How does a small helical protein grip a surface where exposed hydrophobic side chains lie among lysines and arginines? It has to cover the greasy parts without stranding the charges away from water. That was the problem posed by this site on bacterial uS17, a protein of the small ribosomal subunit.

The target sequence was: MPRRVLQGQVISAKSDKTIIVSVERRFKHPMYHKTVKIAKKYAVHDPDNLYNQGDKVKIIESRPISKTKCWRVIEDKGQ

The starting binder, 67 residues with two helices facing the target, was: SLEALRQLKEAFQEFMRQFDEAIRNIKALIAEGPSDLLRELLASVKRDREMVRRYFEREIAKAMAQQ

Every structure and every verdict on binding here came from computation, not experiment. Each variant was made from the running best, initially the starting design.

We begin with Gln7Phe, in the binder's first helix, where the glutamine rested against the target's Pro30. It was predicted to impair binding. The variant could not be placed reliably, so we can only suspect that the ring was a poor fit beside that loop.

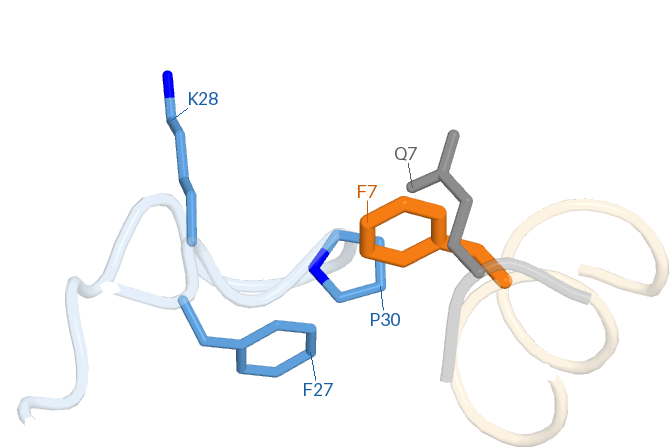
Gln7Phe near target Phe27, Lys28 and Pro30, with the old side chain gray, the new one orange and target residues blue. Here and below, any dashes link polar atoms that lie close in one sampled model; the description keeps to bonds found in a majority of the models.

Leu37Tyr, in the second helix, replaced a leucine that grazed the target's Ser12 and Ser15. It scored far below the running best. No dependable complex emerged, perhaps because there was too little room for tyrosine.

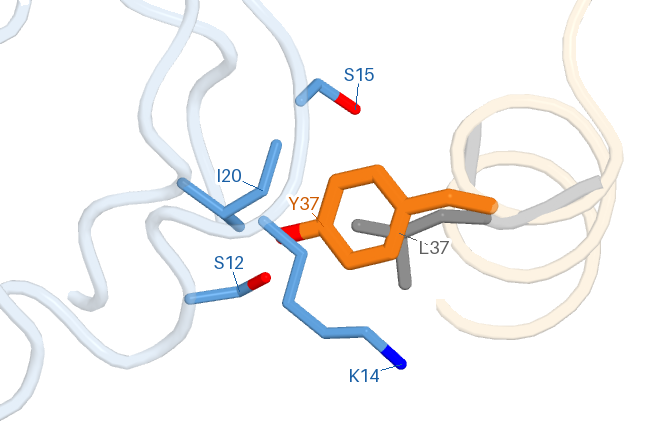
Leu37Tyr laid onto the earlier pose, near target Ser12, Lys14, Ser15 and Ile20.

Ala4His enlarged a first-helix residue that nestled against the target's Pro30 and Met31. This was predicted to be very damaging, and left the binding mode uncertain. A space suited to a methyl group probably could not take a ring.

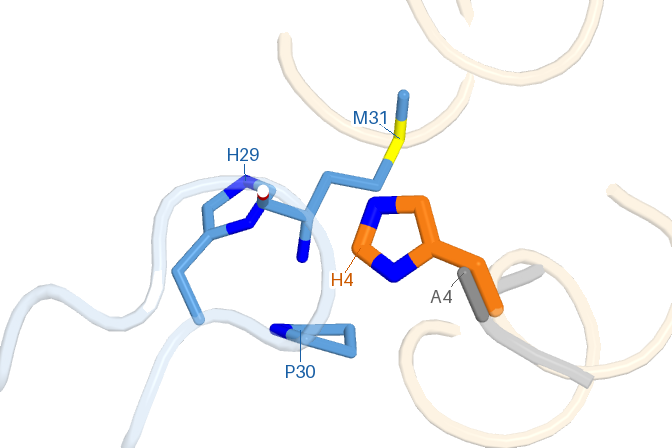
Ala4His laid onto the earlier pose, near target His29, Pro30 and Met31.

Gln7Asp and Glu32Asp came together, shortening the binder's contact with target Pro30 and its hydrogen-bond partner for target Thr68. The pair scored far lower, with no trustworthy placement. Lost reach is a plausible cause, but we cannot blame either substitution alone.

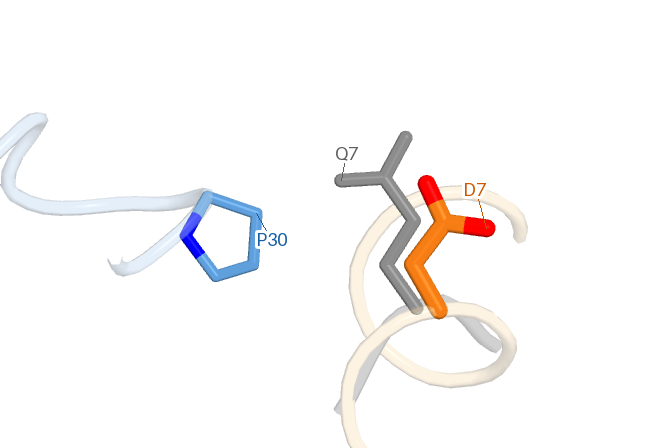
Gln7Asp laid onto the earlier pose, beside target Pro30.

Late in the first helix, Ala28Leu changed another neighbor of the target's Thr68. It was predicted to be tolerated, without gain, and was not kept. The leucine only brushed target Lys67 and Thr68, so its extra surface apparently found little to cover.

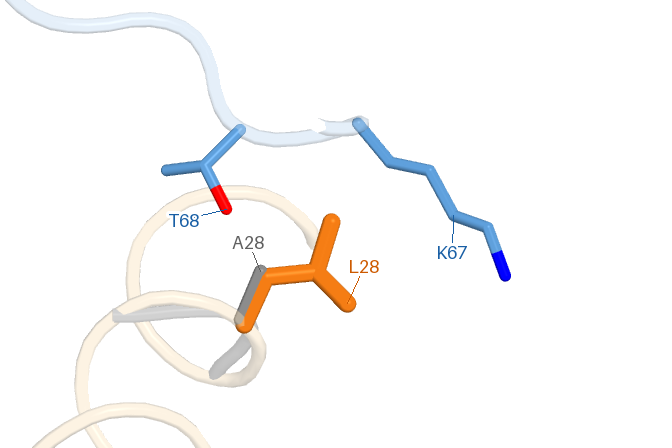
Ala28Leu near target Lys67 and Thr68, with the old binder laid onto the new pose.

Glu21Lys with Leu38Phe altered one residue in each helix, neither then in steady contact with the target. The variant was predicted to impair binding severely, and its position was unresolved. Added positive charge near a basic surface could be responsible, as could the larger ring.

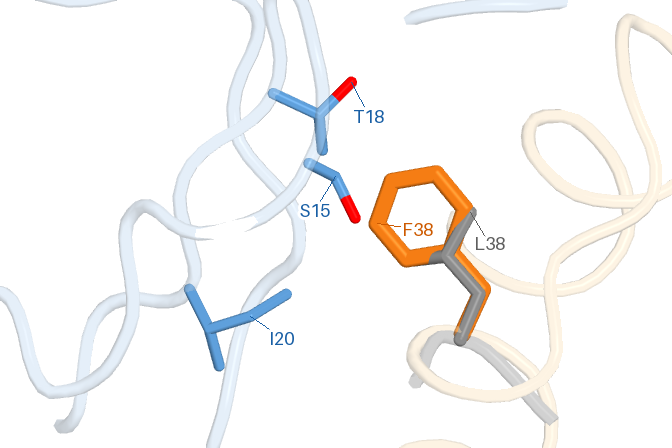
Leu38Phe laid onto the earlier pose, near target Ser15, Thr18 and Ile20.

Leu38His changed that same leucine alone. It scored level with the starting design, which stayed in place. The histidine skimmed the target's Ser15 and Thr18, probably too lightly to matter.

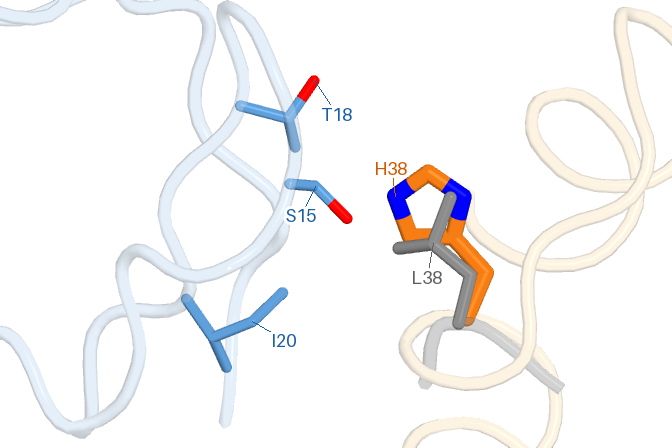
Leu38His near target Ser15, Thr18 and Ile20.

Now consider Gln18Glu, midway along the first helix, where the glutamine hydrogen-bonded to the target's Arg25 and Lys40. This was predicted to improve binding and became the running best. The glutamate formed salt bridges with both partners. Because the two side chains are almost the same shape, the likely gain was electrostatic: a carboxylate now answered two positive charges that a neutral amide could not offset.

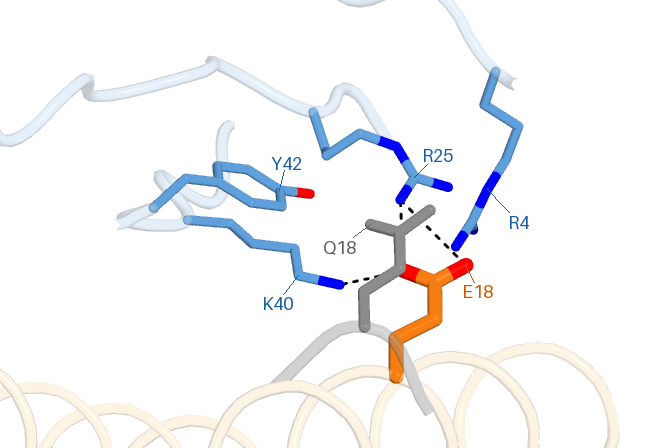
Gln18Glu among target Arg4, Arg25, Lys40 and Tyr42.

With Glu18 carried forward, Phe15Glu replaced a binder ring lying against the target's Arg25, Phe27 and Ile38. It was predicted to be harmless but no better, and was set aside. Glu15 bridged to target Arg25 and Lys40 and still touched Ile38, while the binder's Glu18 gained target Arg4. The new charge pairs may have just repaid the lost aromatic packing.

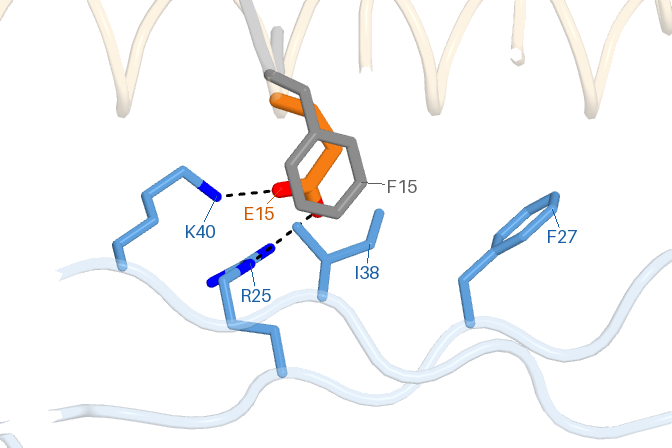
Phe15Glu among target Arg25, Phe27, Ile38 and Lys40.

One turn along, Phe19Pro removed a ring that made only glancing contact with the target's Ile38 and Lys40. It scored far below the running best and gave no reliable complex. Proline lacks the backbone hydrogen that a helix needs, so it probably distorted the first helix.

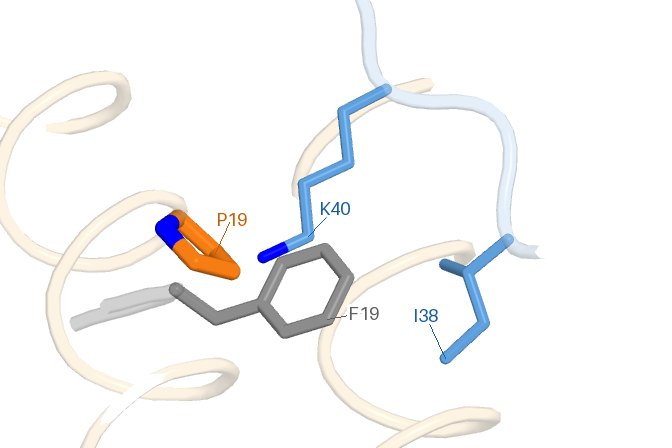
Phe19Pro near target Ile38 and Lys40.

Glu18Lys and Asn25Glu changed both the binder's bridge to target Arg25 and Lys40 and an asparagine hydrogen-bonded to the backbone of target Lys69. Together they were predicted to be very harmful, with no settled arrangement. Lysine facing two cations suggests repulsion, though losing the backbone bond may also have counted.

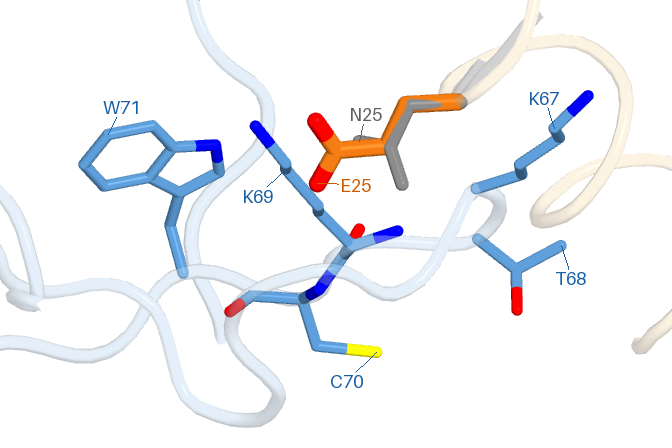
Asn25Glu laid onto the earlier pose, near target Lys67, Thr68, Lys69, Cys70 and Trp71.

Phe56Tyr added a hydroxyl to a second-helix ring that leaned on the target's Phe27. The variant scored far lower. Yet the tyrosine still met Phe27, so the contacts do not explain the loss. One possibility is the cost of burying a hydroxyl without a partner.

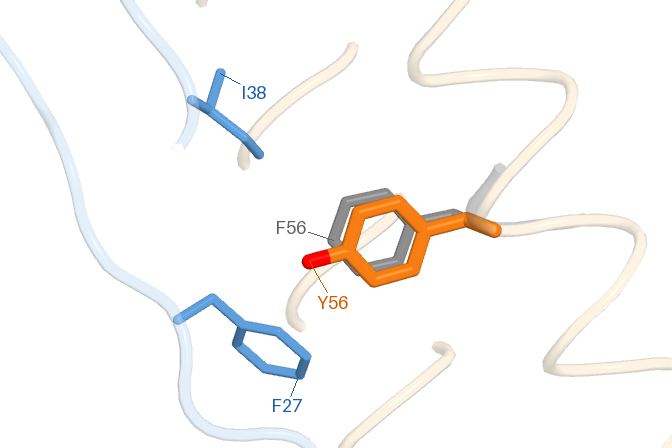
Phe56Tyr beside target Phe27 and Ile38.

Nearby, Glu59Arg replaced a glutamate that touched and hydrogen-bonded to the target's His29. Predicted binding was greatly impaired, and the binder could not be positioned with confidence. A long, positive hydrogen-bond donor presumably made a poor substitute for an acceptor.

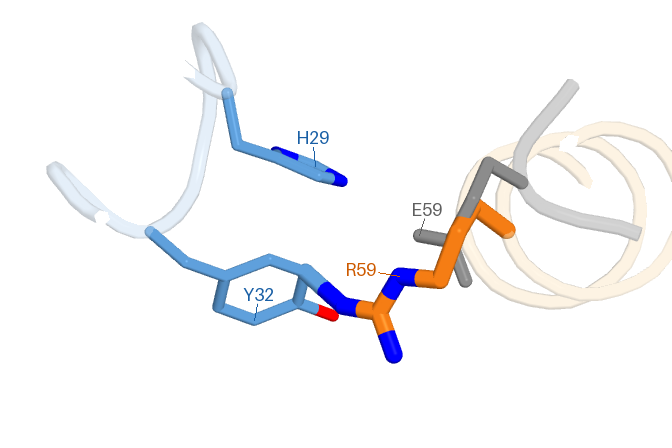
Glu59Arg near target His29 and Tyr32.

Glu21Asp was paired with Phe56Arg. In the running best, the binder's Glu21 now formed a salt bridge with target Lys69, while its Phe56 covered target Phe27. This variant was predicted to be highly damaging and had no clear binding mode. A charge on the hydrophobic patch is one suspect, and the shorter acid another.

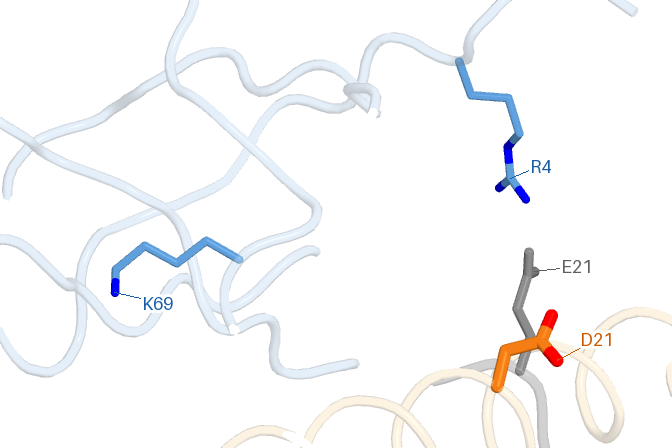
Glu21Asp near target Arg4 and Lys69.

Phe15Glu then returned alongside Phe19Asp, exchanging two rings for acids. The first had lain against target Arg25, Phe27 and Ile38, and the second had scarcely reached Ile38 and Lys40. The combination scored above the running best, and both substitutions were kept.

The binder's Glu15 bridged to target Arg25 and Lys40, and its Asp19 to Lys40. Its Glu18 left those two for target Arg4, its Phe56 gained target Ile38, and its Ala4 lost target Met31. Three acids were now spread across three basic residues, which may explain the benefit. Since Phe15Glu alone had made no difference, Asp19 seemed to tip the balance, although it was never tested without Glu15.

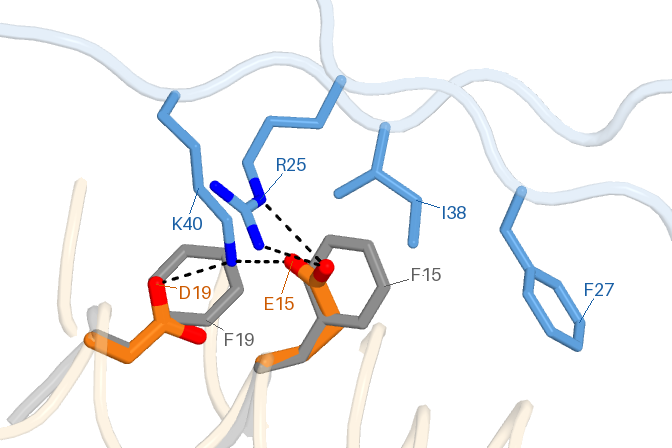
Phe15Glu and Phe19Asp among target Arg25, Phe27, Ile38 and Lys40.

Asp19Tyr put a ring in place of the acid paired with target Lys40. It was predicted to be harmful, so the aspartate stayed. Tyrosine lay against Lys40 without a salt bridge. The binder's Glu18 returned to target Arg25 and Lys40, while its Glu14 lost a bridge to Arg25. Charge at position 19 therefore appeared more useful than bulk.

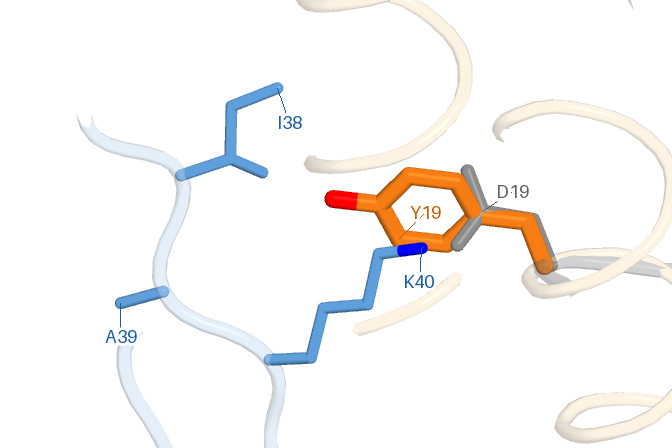
Asp19Tyr near target Ile38, Ala39 and Lys40.

Gln7Glu revisited the glutamine beside the target's Pro30. It was predicted to be tolerated, and the running best was unchanged. Glutamate kept the same contact, which suggests that shape mattered more here than charge, in keeping with the earlier result for phenylalanine.

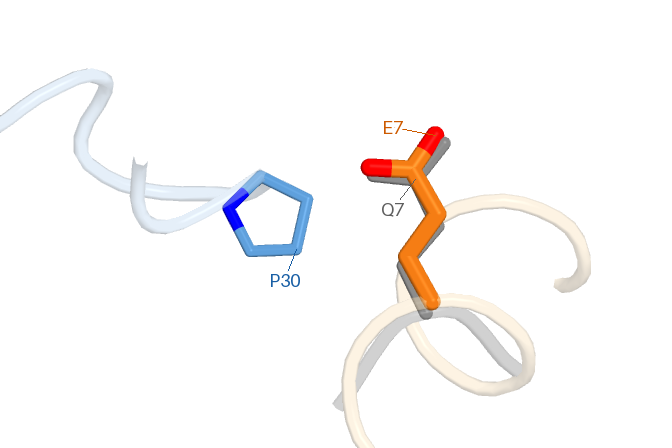
Gln7Glu beside target Pro30.

Glu59Asn shortened and neutralized the binder's partner for target His29. It scored about the same and was not retained. Asparagine preserved the hydrogen bond, and elsewhere the binder's Leu37 settled against target Ser15. Taken with the arginine variant, this suggests that position 59 needed an acceptor more than a negative charge.

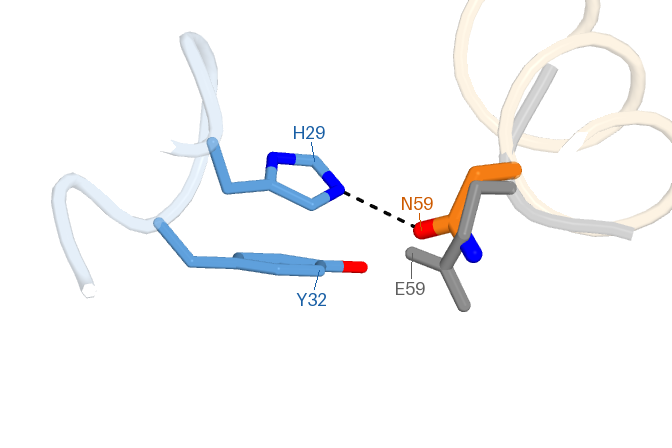
Glu59Asn near target His29 and Tyr32.

Ala22Asn lengthened a first-helix residue that had no lasting contact with the target. It was predicted to be advantageous and was kept. The asparagine hydrogen-bonded to the backbone of target Lys41 and rested against Tyr42, which also gained a hydrogen bond from the binder's Glu18. The amide probably spanned a gap that alanine had left open.

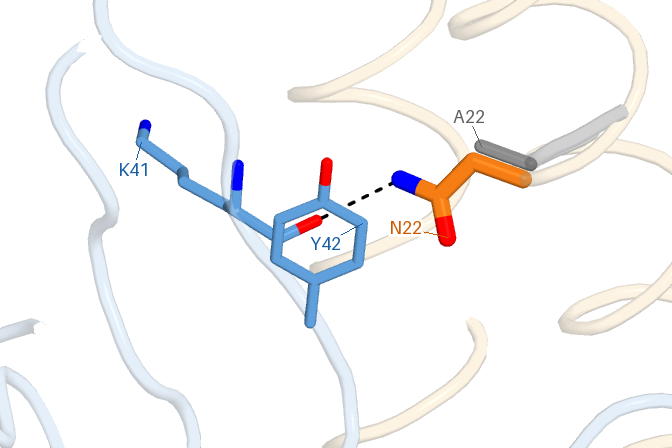
Ala22Asn beside target Lys41 and Tyr42.

That variant was the best overall. Carrying Phe15Glu, Gln18Glu, Phe19Asp and Ala22Asn, it scored far above the starting design, and its interface was predicted with confidence.

Its sequence was: SLEALRQLKEAFQEEMREDDENIRNIKALIAEGPSDLLRELLASVKRDREMVRRYFEREIAKAMAQQ

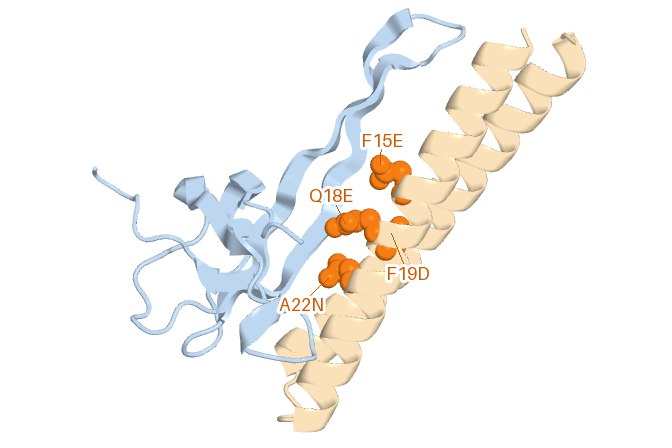
The whole final complex, with the target pale blue, the binder pale orange and the side chains that differ from the start as orange spheres.

So what did this target want from a binder? The predictions favored acids at binder positions 15, 18 and 19, facing the target's Arg4, Arg25 and Lys40, and an asparagine at 22 to reach the target's backbone. Beside that polar network, they favored phenylalanine at 56 over target Phe27 and Ile38, a small residue at 4, leucine over tyrosine at 37, glutamine or glutamate at 7, and a hydrogen-bond acceptor at 59 for target His29. The binder's Leu8, Leu41, Val52 and Tyr55 supplied further modelled packing, and its Asp48 paired with target Lys41, though none of these was varied.

The predictions went against new rings at binder positions 4, 7 and 37, a hydroxyl on the ring at 56, and proline within the first helix. Every variant that added lysine or arginine also scored far lower, although only Glu59Arg tested that alone. The favored binder met the target's basic cluster with acids while keeping the neighboring hydrophobic patch covered.